Variants of a minibinder against a bacterial DUF302 domain-containing protein

Target sequence: MKALNSIFGLAILFVISNANAADGVISVKSPLSAKATMDKFEQLAKSKDLTIFARIDHAAGAKKVNKELNPTEVLIFGNPKGGTPLMQCAQTIGIDLPLKALVWKDAQSQVWLSYNDPVYIATRHNAANCPAAKKISKVLHTLVTTTVTQ

Starting minibinder sequence: STLDYIAKSVDKHDIPIKEQVKIYIELFKKMKKILEEDDDDIDEKLLNKVAIKLINNGLDYIDELDEDDPDYEELEDAHDDVLDLFRKRNQ

Here is the predicted structure of the unmutated complex.
Amino acid sequence: MKALNSIFGLAILFVISNANAADGVISVKSPLSAKATMDKFEQLAKSKDLTIFARIDHAAGAKKVNKELNPTEVLIFGNPKGGTPLMQCAQTIGIDLPLKALVWKDAQSQVWLSYNDPVYIATRHNAANCPAAKKISKVLHTLVTTTVTQ
Amino acid sequence: STLDYIAKSVDKHDIPIKEQVKIYIELFKKMKKILEEDDDDIDEKLLNKVAIKLINNGLDYIDELDEDDPDYEELEDAHDDVLDLFRKRNQ
Repeated sequence: MKALNSIFGLAILFVISNANAADGVISVKSPLSAKATMDKFEQLAKSKDLTIFARIDHAAGAKKVNKELNPTEVLIFGNPKGGTPLMQCAQTIGIDLPLKALVWKDAQSQVWLSYNDPVYIATRHNAANCPAAKKISKVLHTLVTTTVTQ
Repeated sequence: STLDYIAKSVDKHDIPIKEQVKIYIELFKKMKKILEEDDDDIDEKLLNKVAIKLINNGLDYIDELDEDDPDYEELEDAHDDVLDLFRKRNQ
């Protein structure tokens, strides 16, 4: 009988945990340069009638204070069509708007495209079931995935 | 081939939204099968180009279609399935 070997026969559950992942930040690898990744994402965002409020080059900012930072650039974007329904779920979501995407190059020269998951944002504002958050998460997931493919 | 059929069908046409939605649901189901199968002979560049166009155009129809439309949930689910499979294939 297998009474003791049931403990030894337990498959090791490999929880692949990304110890460096920030909660609610979704990141995908990009085969493009950092500049090309953000240029393509910005163009796709504009094609979906999203307003670009700012594009901030943090590496250029670091250089101005004589510090080194690998390519790191944030795009700030959105529109009231998406933002208003989010804030109708919880007005405090407005502190996390407009939406942001980050392109950055890590220490191994891999380029990443990252964004704050709107479902995570809504959850931290006690609006986990916000329908708008799910819809916008789908939009961002689509744009990010298609930006970094080919 | 099925991929060629999808490629020809994915372009926007001057037809009513509800008819385009039914076509897109069919196209998503066909693309899902392609992405689930391991066809070593498939043209990967064409597959990616067609899938990207299908996924992006499908997003526009999801945004345009009335959420009360009986096809809305099926379109959204089909889009989600293809997007997820496409992402996993290109990790």

The site on the DUF302 domain-containing protein centered on a helical surface bearing K135, K138, V139, H141, T142, T145 and T146, together with loop residue T149 and two further lysines, K48 and K81. The 91-residue binder met it with helices 3 and 4. Binder residues I52, L59, L83 and F86 lay against the threonine-rich surface, while D60, D63, E67 and D80 formed salt bridges with the target lysines.

All structures and binding effects reported here were computed, not measured. Mutations were made in the binder, and each trial was compared with the reference, the best design up to that point.

Trial 1 changed L to W at position 59 and E to G at position 67. L59, in helix 3, had rested on target V139 and T142, and loop residue E67 had paired with target K135. When the mutations were modeled, the complex was greatly destabilized, and no reliable pose emerged. Tryptophan may have been too bulky, and glycine could not keep the salt bridge, but the two effects were not separated.

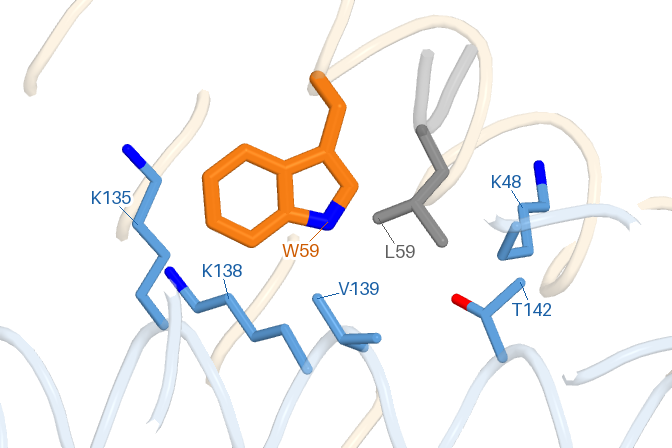
L to W at position 59, with the old side chain in gray, the new one in orange and target residues, including V139 and T142, in blue. These views use one predicted model apiece and draw its polar contacts as dashes; some don't hold up in repeat predictions, and the text doesn't count them.

Trial 2 changed I to K at position 52 and H to Y at position 79. I52, in helix 3, had touched target T146 and T149. H79, in helix 4, had lain against target K138 and T142, hydrogen bonding to the lysine. Predicted binding went down. The variant could not be placed with confidence, so its contacts offered no explanation.

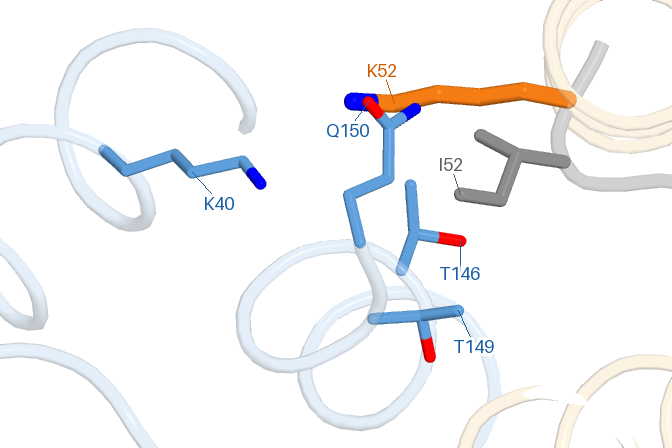
I to K at position 52, with target K40, T146, T149 and Q150.

Trial 3 changed I to E at position 55 and N to H at position 90. I55, in helix 3, had only grazed target T142 and T146, and N90, in helix 4, had rested on target T149. The variant was predicted to bind far less strongly, and its pose was uncertain. A partly buried carboxylate at position 55 could have been costly, although the histidine may also have contributed.

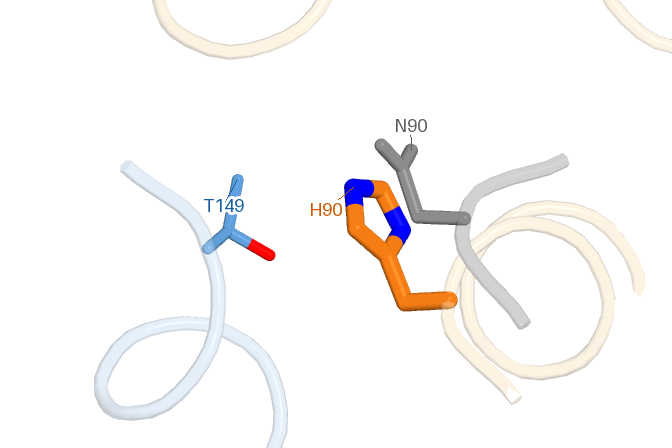
N to H at position 90, with target T149.

Trial 4 changed L to D at position 59 and R to H at position 87. L59 had covered target V139 and T142, and R87, in helix 4, had leaned on target T145. The modeled complex was strongly destabilized, with no dependable pose. Aspartate would be a poor partner for the nonpolar V139. Together with trial 1, this suggested a preference for leucine at position 59, though neither trial isolated it.

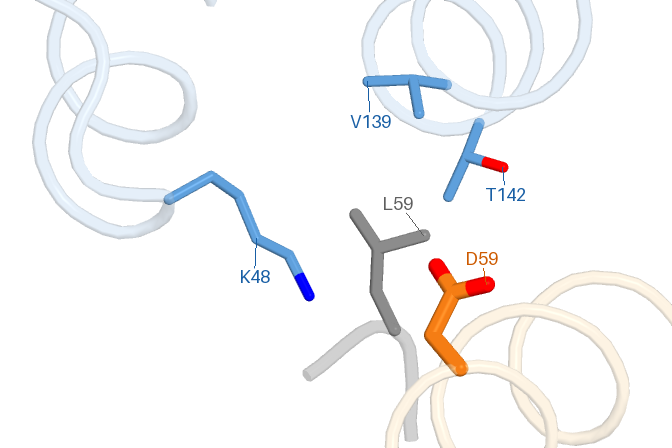
L to D at position 59, with target K48, V139 and T142.

Trial 5 changed R to T at position 87, replacing the side chain that lay against target T145. Predicted binding stayed about level, and the reference was retained. T87 hydrogen bonded to target H141 and T145. Elsewhere, binder I55 settled onto target T142, and target K138 gained a salt bridge with binder E76 but lost its hydrogen bond with binder H79. The long, charged arginine appeared dispensable.

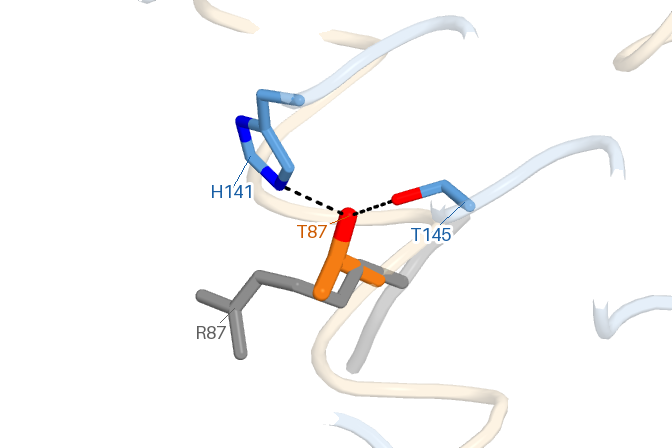
R to T at position 87, with target H141 and T145.

Trial 6 changed D to Q at position 60 and R to N at position 87. D60, in helix 3, had formed a salt bridge with target K48, and R87 had touched target T145. The variant was expected to bind much less strongly, and its placement was unresolved. Since position 87 had tolerated threonine, the lost charge at position 60 was the likelier cause, but asparagine could not be excluded.

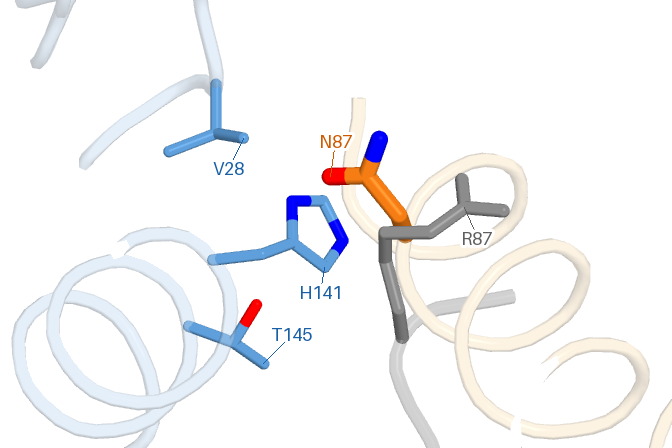
R to N at position 87, with target V28, H141 and T145.

Trial 7 changed L to E at position 83, where helix 4 had pressed against target H141, T142 and T145. When the mutation was modeled, the complex was destabilized, and no trustworthy pose was found. Glutamate would probably have had to shed water at this central position without adequate compensation for its charge.

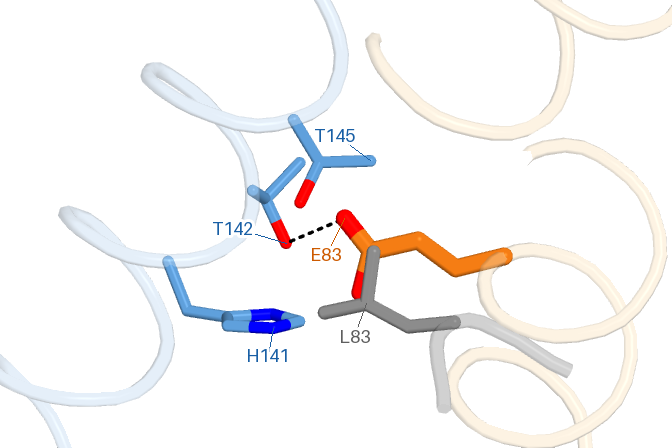
L to E at position 83, with target H141, T142 and T145.

Trial 8 changed F to V at position 86, in helix 4, where the aromatic ring had rested on target T149. Predicted binding rose sharply, and the variant became the reference. V86 lay against target T145 instead. Binder I55 and L59 gained packing with target T142 and K138, respectively, and binder R87 hydrogen bonded to target H141, although binder H79 lost its contact with T142. The smaller side chain may have let both helices seat more closely.

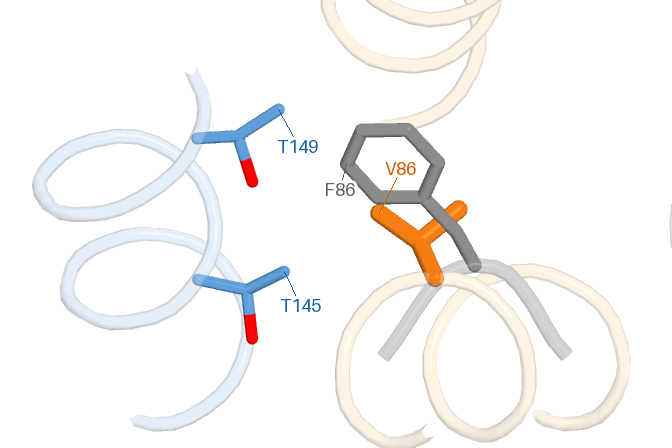
F to V at position 86, with target T145 and T149.

Trial 9 changed L to N at position 83, replacing the leucine that touched target H141, T142 and T145. The variant was predicted to bind about as strongly and was not carried forward. N83 hydrogen bonded to all three residues, and binder I52 and I55 reached T145. However, the salt bridges from binder D60 to target K48 and from binder D63 to target K81 were lost. A neutral amide seemed to suit these polar groups better than glutamate had, with gains and losses roughly canceling.

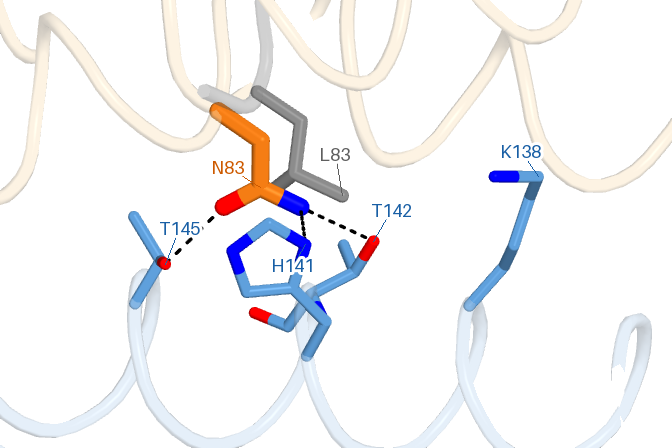
L to N at position 83, with target K138, H141, T142 and T145.

Trial 10 changed D to N at position 60 and Q to E at position 91. D60 had paired with target K48, while the C-terminal Q91 had lain on target strand residues V28 and K29 and hydrogen bonded to the K29 backbone. The modeled complex was greatly destabilized. N60 only brushed K48, and E91 held no lasting contact. Either loss could have mattered, since asparagine lacks the charge for a salt bridge and glutamate lacks the hydrogen bond donor of an amide.

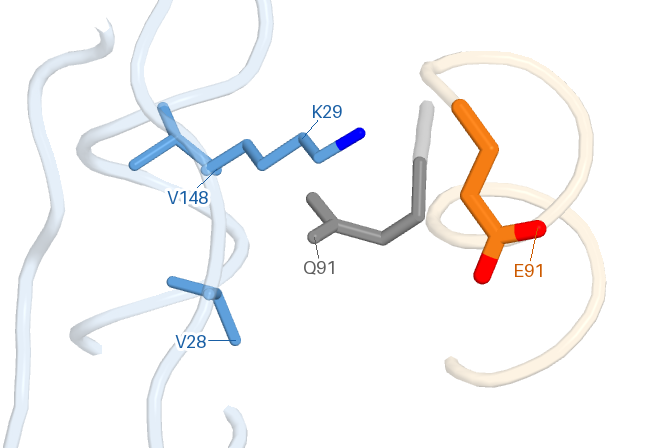
Q to E at position 91, with target V28, K29 and V148.

Trial 11 changed N to Q at position 48. Binder N48, in helix 3, had touched target T149 and hydrogen bonded to the backbone of target Q150. Computed binding fell. Q48 kept the packing but lost the hydrogen bond, and binder N90 and Q91 lost packing with target T149 and K29, respectively. The extra methylene probably moved the amide out of position.

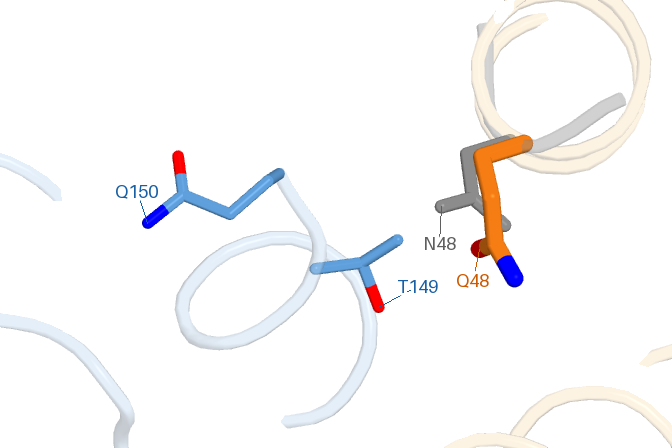
N to Q at position 48, with target T149 and Q150.

Trial 12 changed I to K at position 52 and N to L at position 56, both in helix 3. I52 had rested on target T146 and T149, and N56 had made a hydrogen bond to T146 and a backbone hydrogen bond to target K48. The variant was predicted to bind more strongly and became the reference. K52 kept the packing and hydrogen bonded to the T149 backbone, despite approaching the like charge of target K40. L56 kept the backbone bond and lay against K48 and T146, while binder N48 lost its bond to target Q150. Leucine plausibly suited the lysine stem and threonine methyl group, but neither mutation was tested alone.

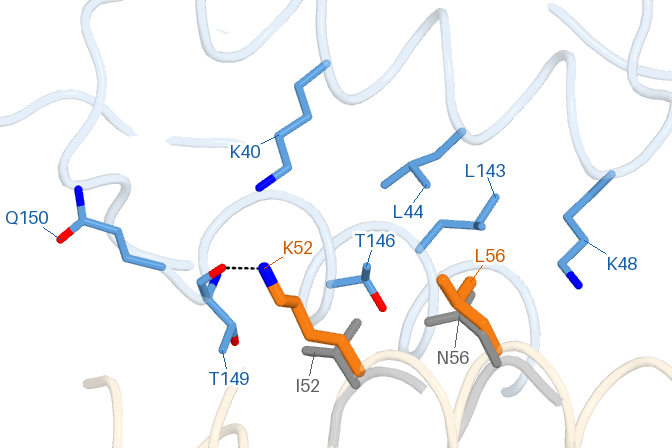
I to K at position 52 and N to L at position 56, with target residues including K40, K48, T146 and T149.

Trial 13 changed H to Y at position 79. The histidine had touched target K138 and T142 and hydrogen bonded to K138. When the mutation was modeled, the complex was destabilized. Y79 still lay against K138 but hydrogen bonded to T142, and binder E76 exchanged its backbone bond to K138 for a salt bridge. The larger ring may have disturbed the hydrogen bonds holding that lysine, which could also have contributed in trial 2.

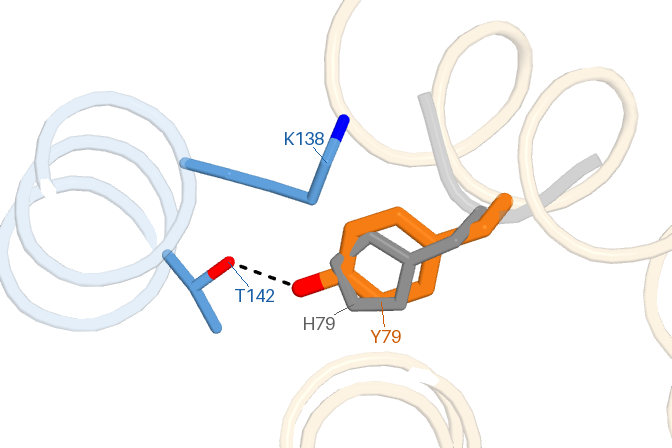
H to Y at position 79, with target K138 and T142.

Trial 14 changed K to D at position 45 and I to M at position 55. K45, in helix 3, had made no persistent target contact, whereas I55 had rested on target T142. Predicted binding dropped steeply, leaving no reliable pose to explain why. Flexible methionine may have fitted less well than branched isoleucine, or the charge reversal may have acted indirectly.

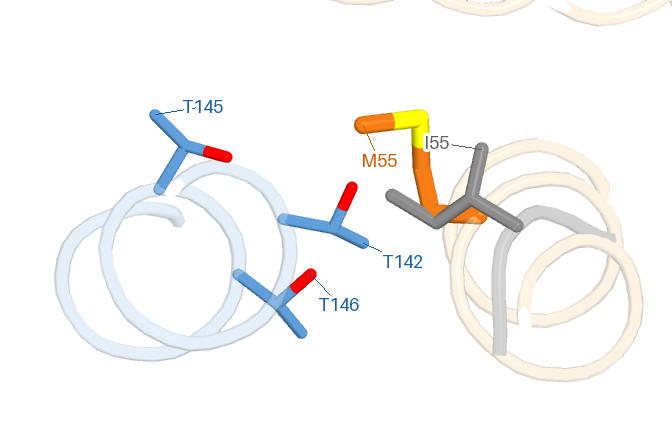
I to M at position 55, with target T142, T145 and T146.

Trial 15 changed H to D at position 79 and Q to S at position 91. H79 had engaged target K138 and T142, and Q91 had engaged target V28 and K29. The variant was expected to bind far less strongly and could not be positioned reliably. Although aspartate can pair with lysine, both replacements were smaller and may have failed to reach the original partners.

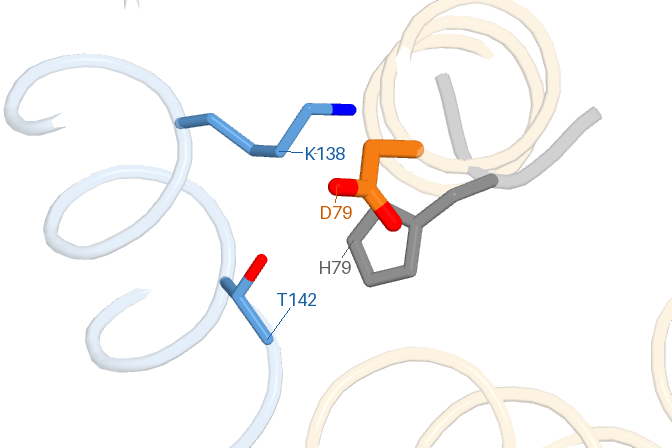
H to D at position 79, with the variant laid onto the earlier design's pose beside target K138 and T142.

Trial 16 changed I to S at position 15 and R to S at position 87. Loop residue I15 had made no lasting target contact. In the reference, R87 had touched target V28 and H141 and hydrogen bonded to H141. The modeled complex was stabilized, and the variant became the reference. S87 kept both the packing and the hydrogen bond with H141, while S15 stayed out of steady contact. Serine may have held H141 with less loss of flexibility than arginine, but threonine had brought no gain in trial 5, and an indirect effect of S15 remained possible.

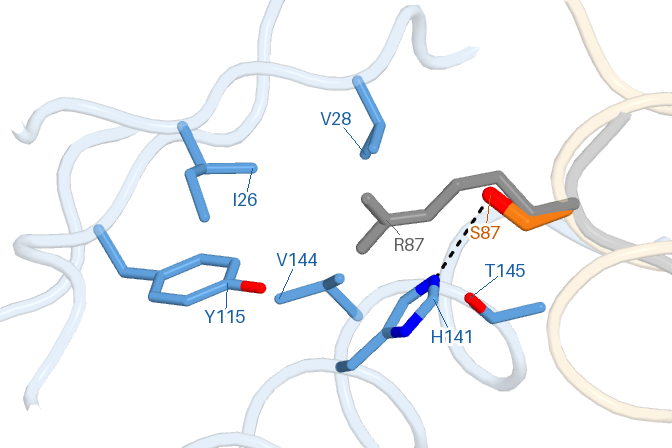
R to S at position 87, with target residues including V28, H141 and T145.

Trial 17 changed I to S at position 55 and N to I at position 90. I55 had lain against target T142, and N90 had hydrogen bonded to target T149. Predicted binding went down sharply. S55 scarcely reached T142, and I90 touched T149 without a hydrogen bond. The loss of nonpolar packing, of the polar bond, or of both was probably responsible.

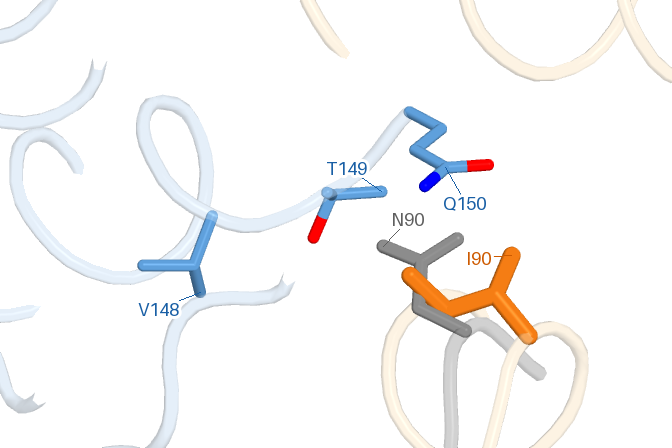
N to I at position 90, with the old binder laid onto the new pose beside target V148, T149 and Q150.

The best design was the variant from trial 16, which was predicted to bind far better than the start and had a confidently modeled interface. It carried I to S at position 15, I to K at position 52, N to L at position 56, F to V at position 86 and R to S at position 87.

Best design sequence: STLDYIAKSVDKHDSPIKEQVKIYIELFKKMKKILEEDDDDIDEKLLNKVAKKLILNGLDYIDELDEDDPDYEELEDAHDDVLDLVSKRNQ

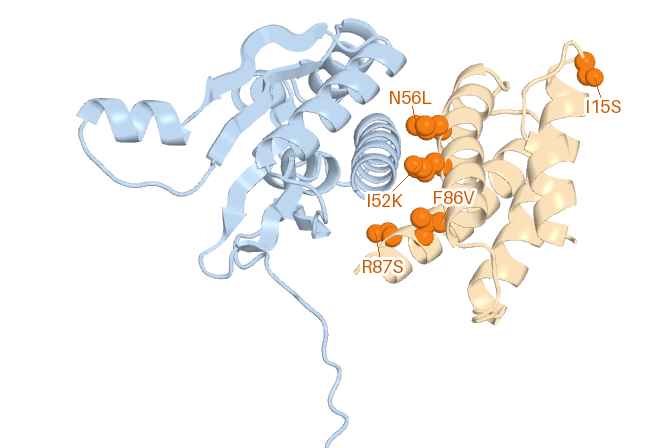
The whole final complex, with the target in pale blue, the binder in pale orange and side chains that differ from the start as orange spheres.

Overall, the predictions favored aliphatic side chains of moderate size along the target surface from V139 to T146, supplied by binder I55, L56, L59, L83 and V86. Valine in place of phenylalanine at position 86 was the clearest single gain, and position 83 accepted neutral asparagine but not glutamate. Around this core, the favored design met target K48, K81, K135 and K138 with the acidic binder residues D60, D63, E67 and D80, respectively, while binder E76 and H79 also held K138. Polar binder residues lined the edge, with N48, K52 and N90 at target T149, S87 at target H141 and Q91 at the target K29 backbone.

The predictions disfavored phenylalanine at position 86, tyrosine at 79, a negative charge at 83 and a longer amide at 48. They also argued against replacing binder I55 or L59, neutralizing D60, or giving up the amides at positions 90 and 91, although that evidence came only from paired mutations.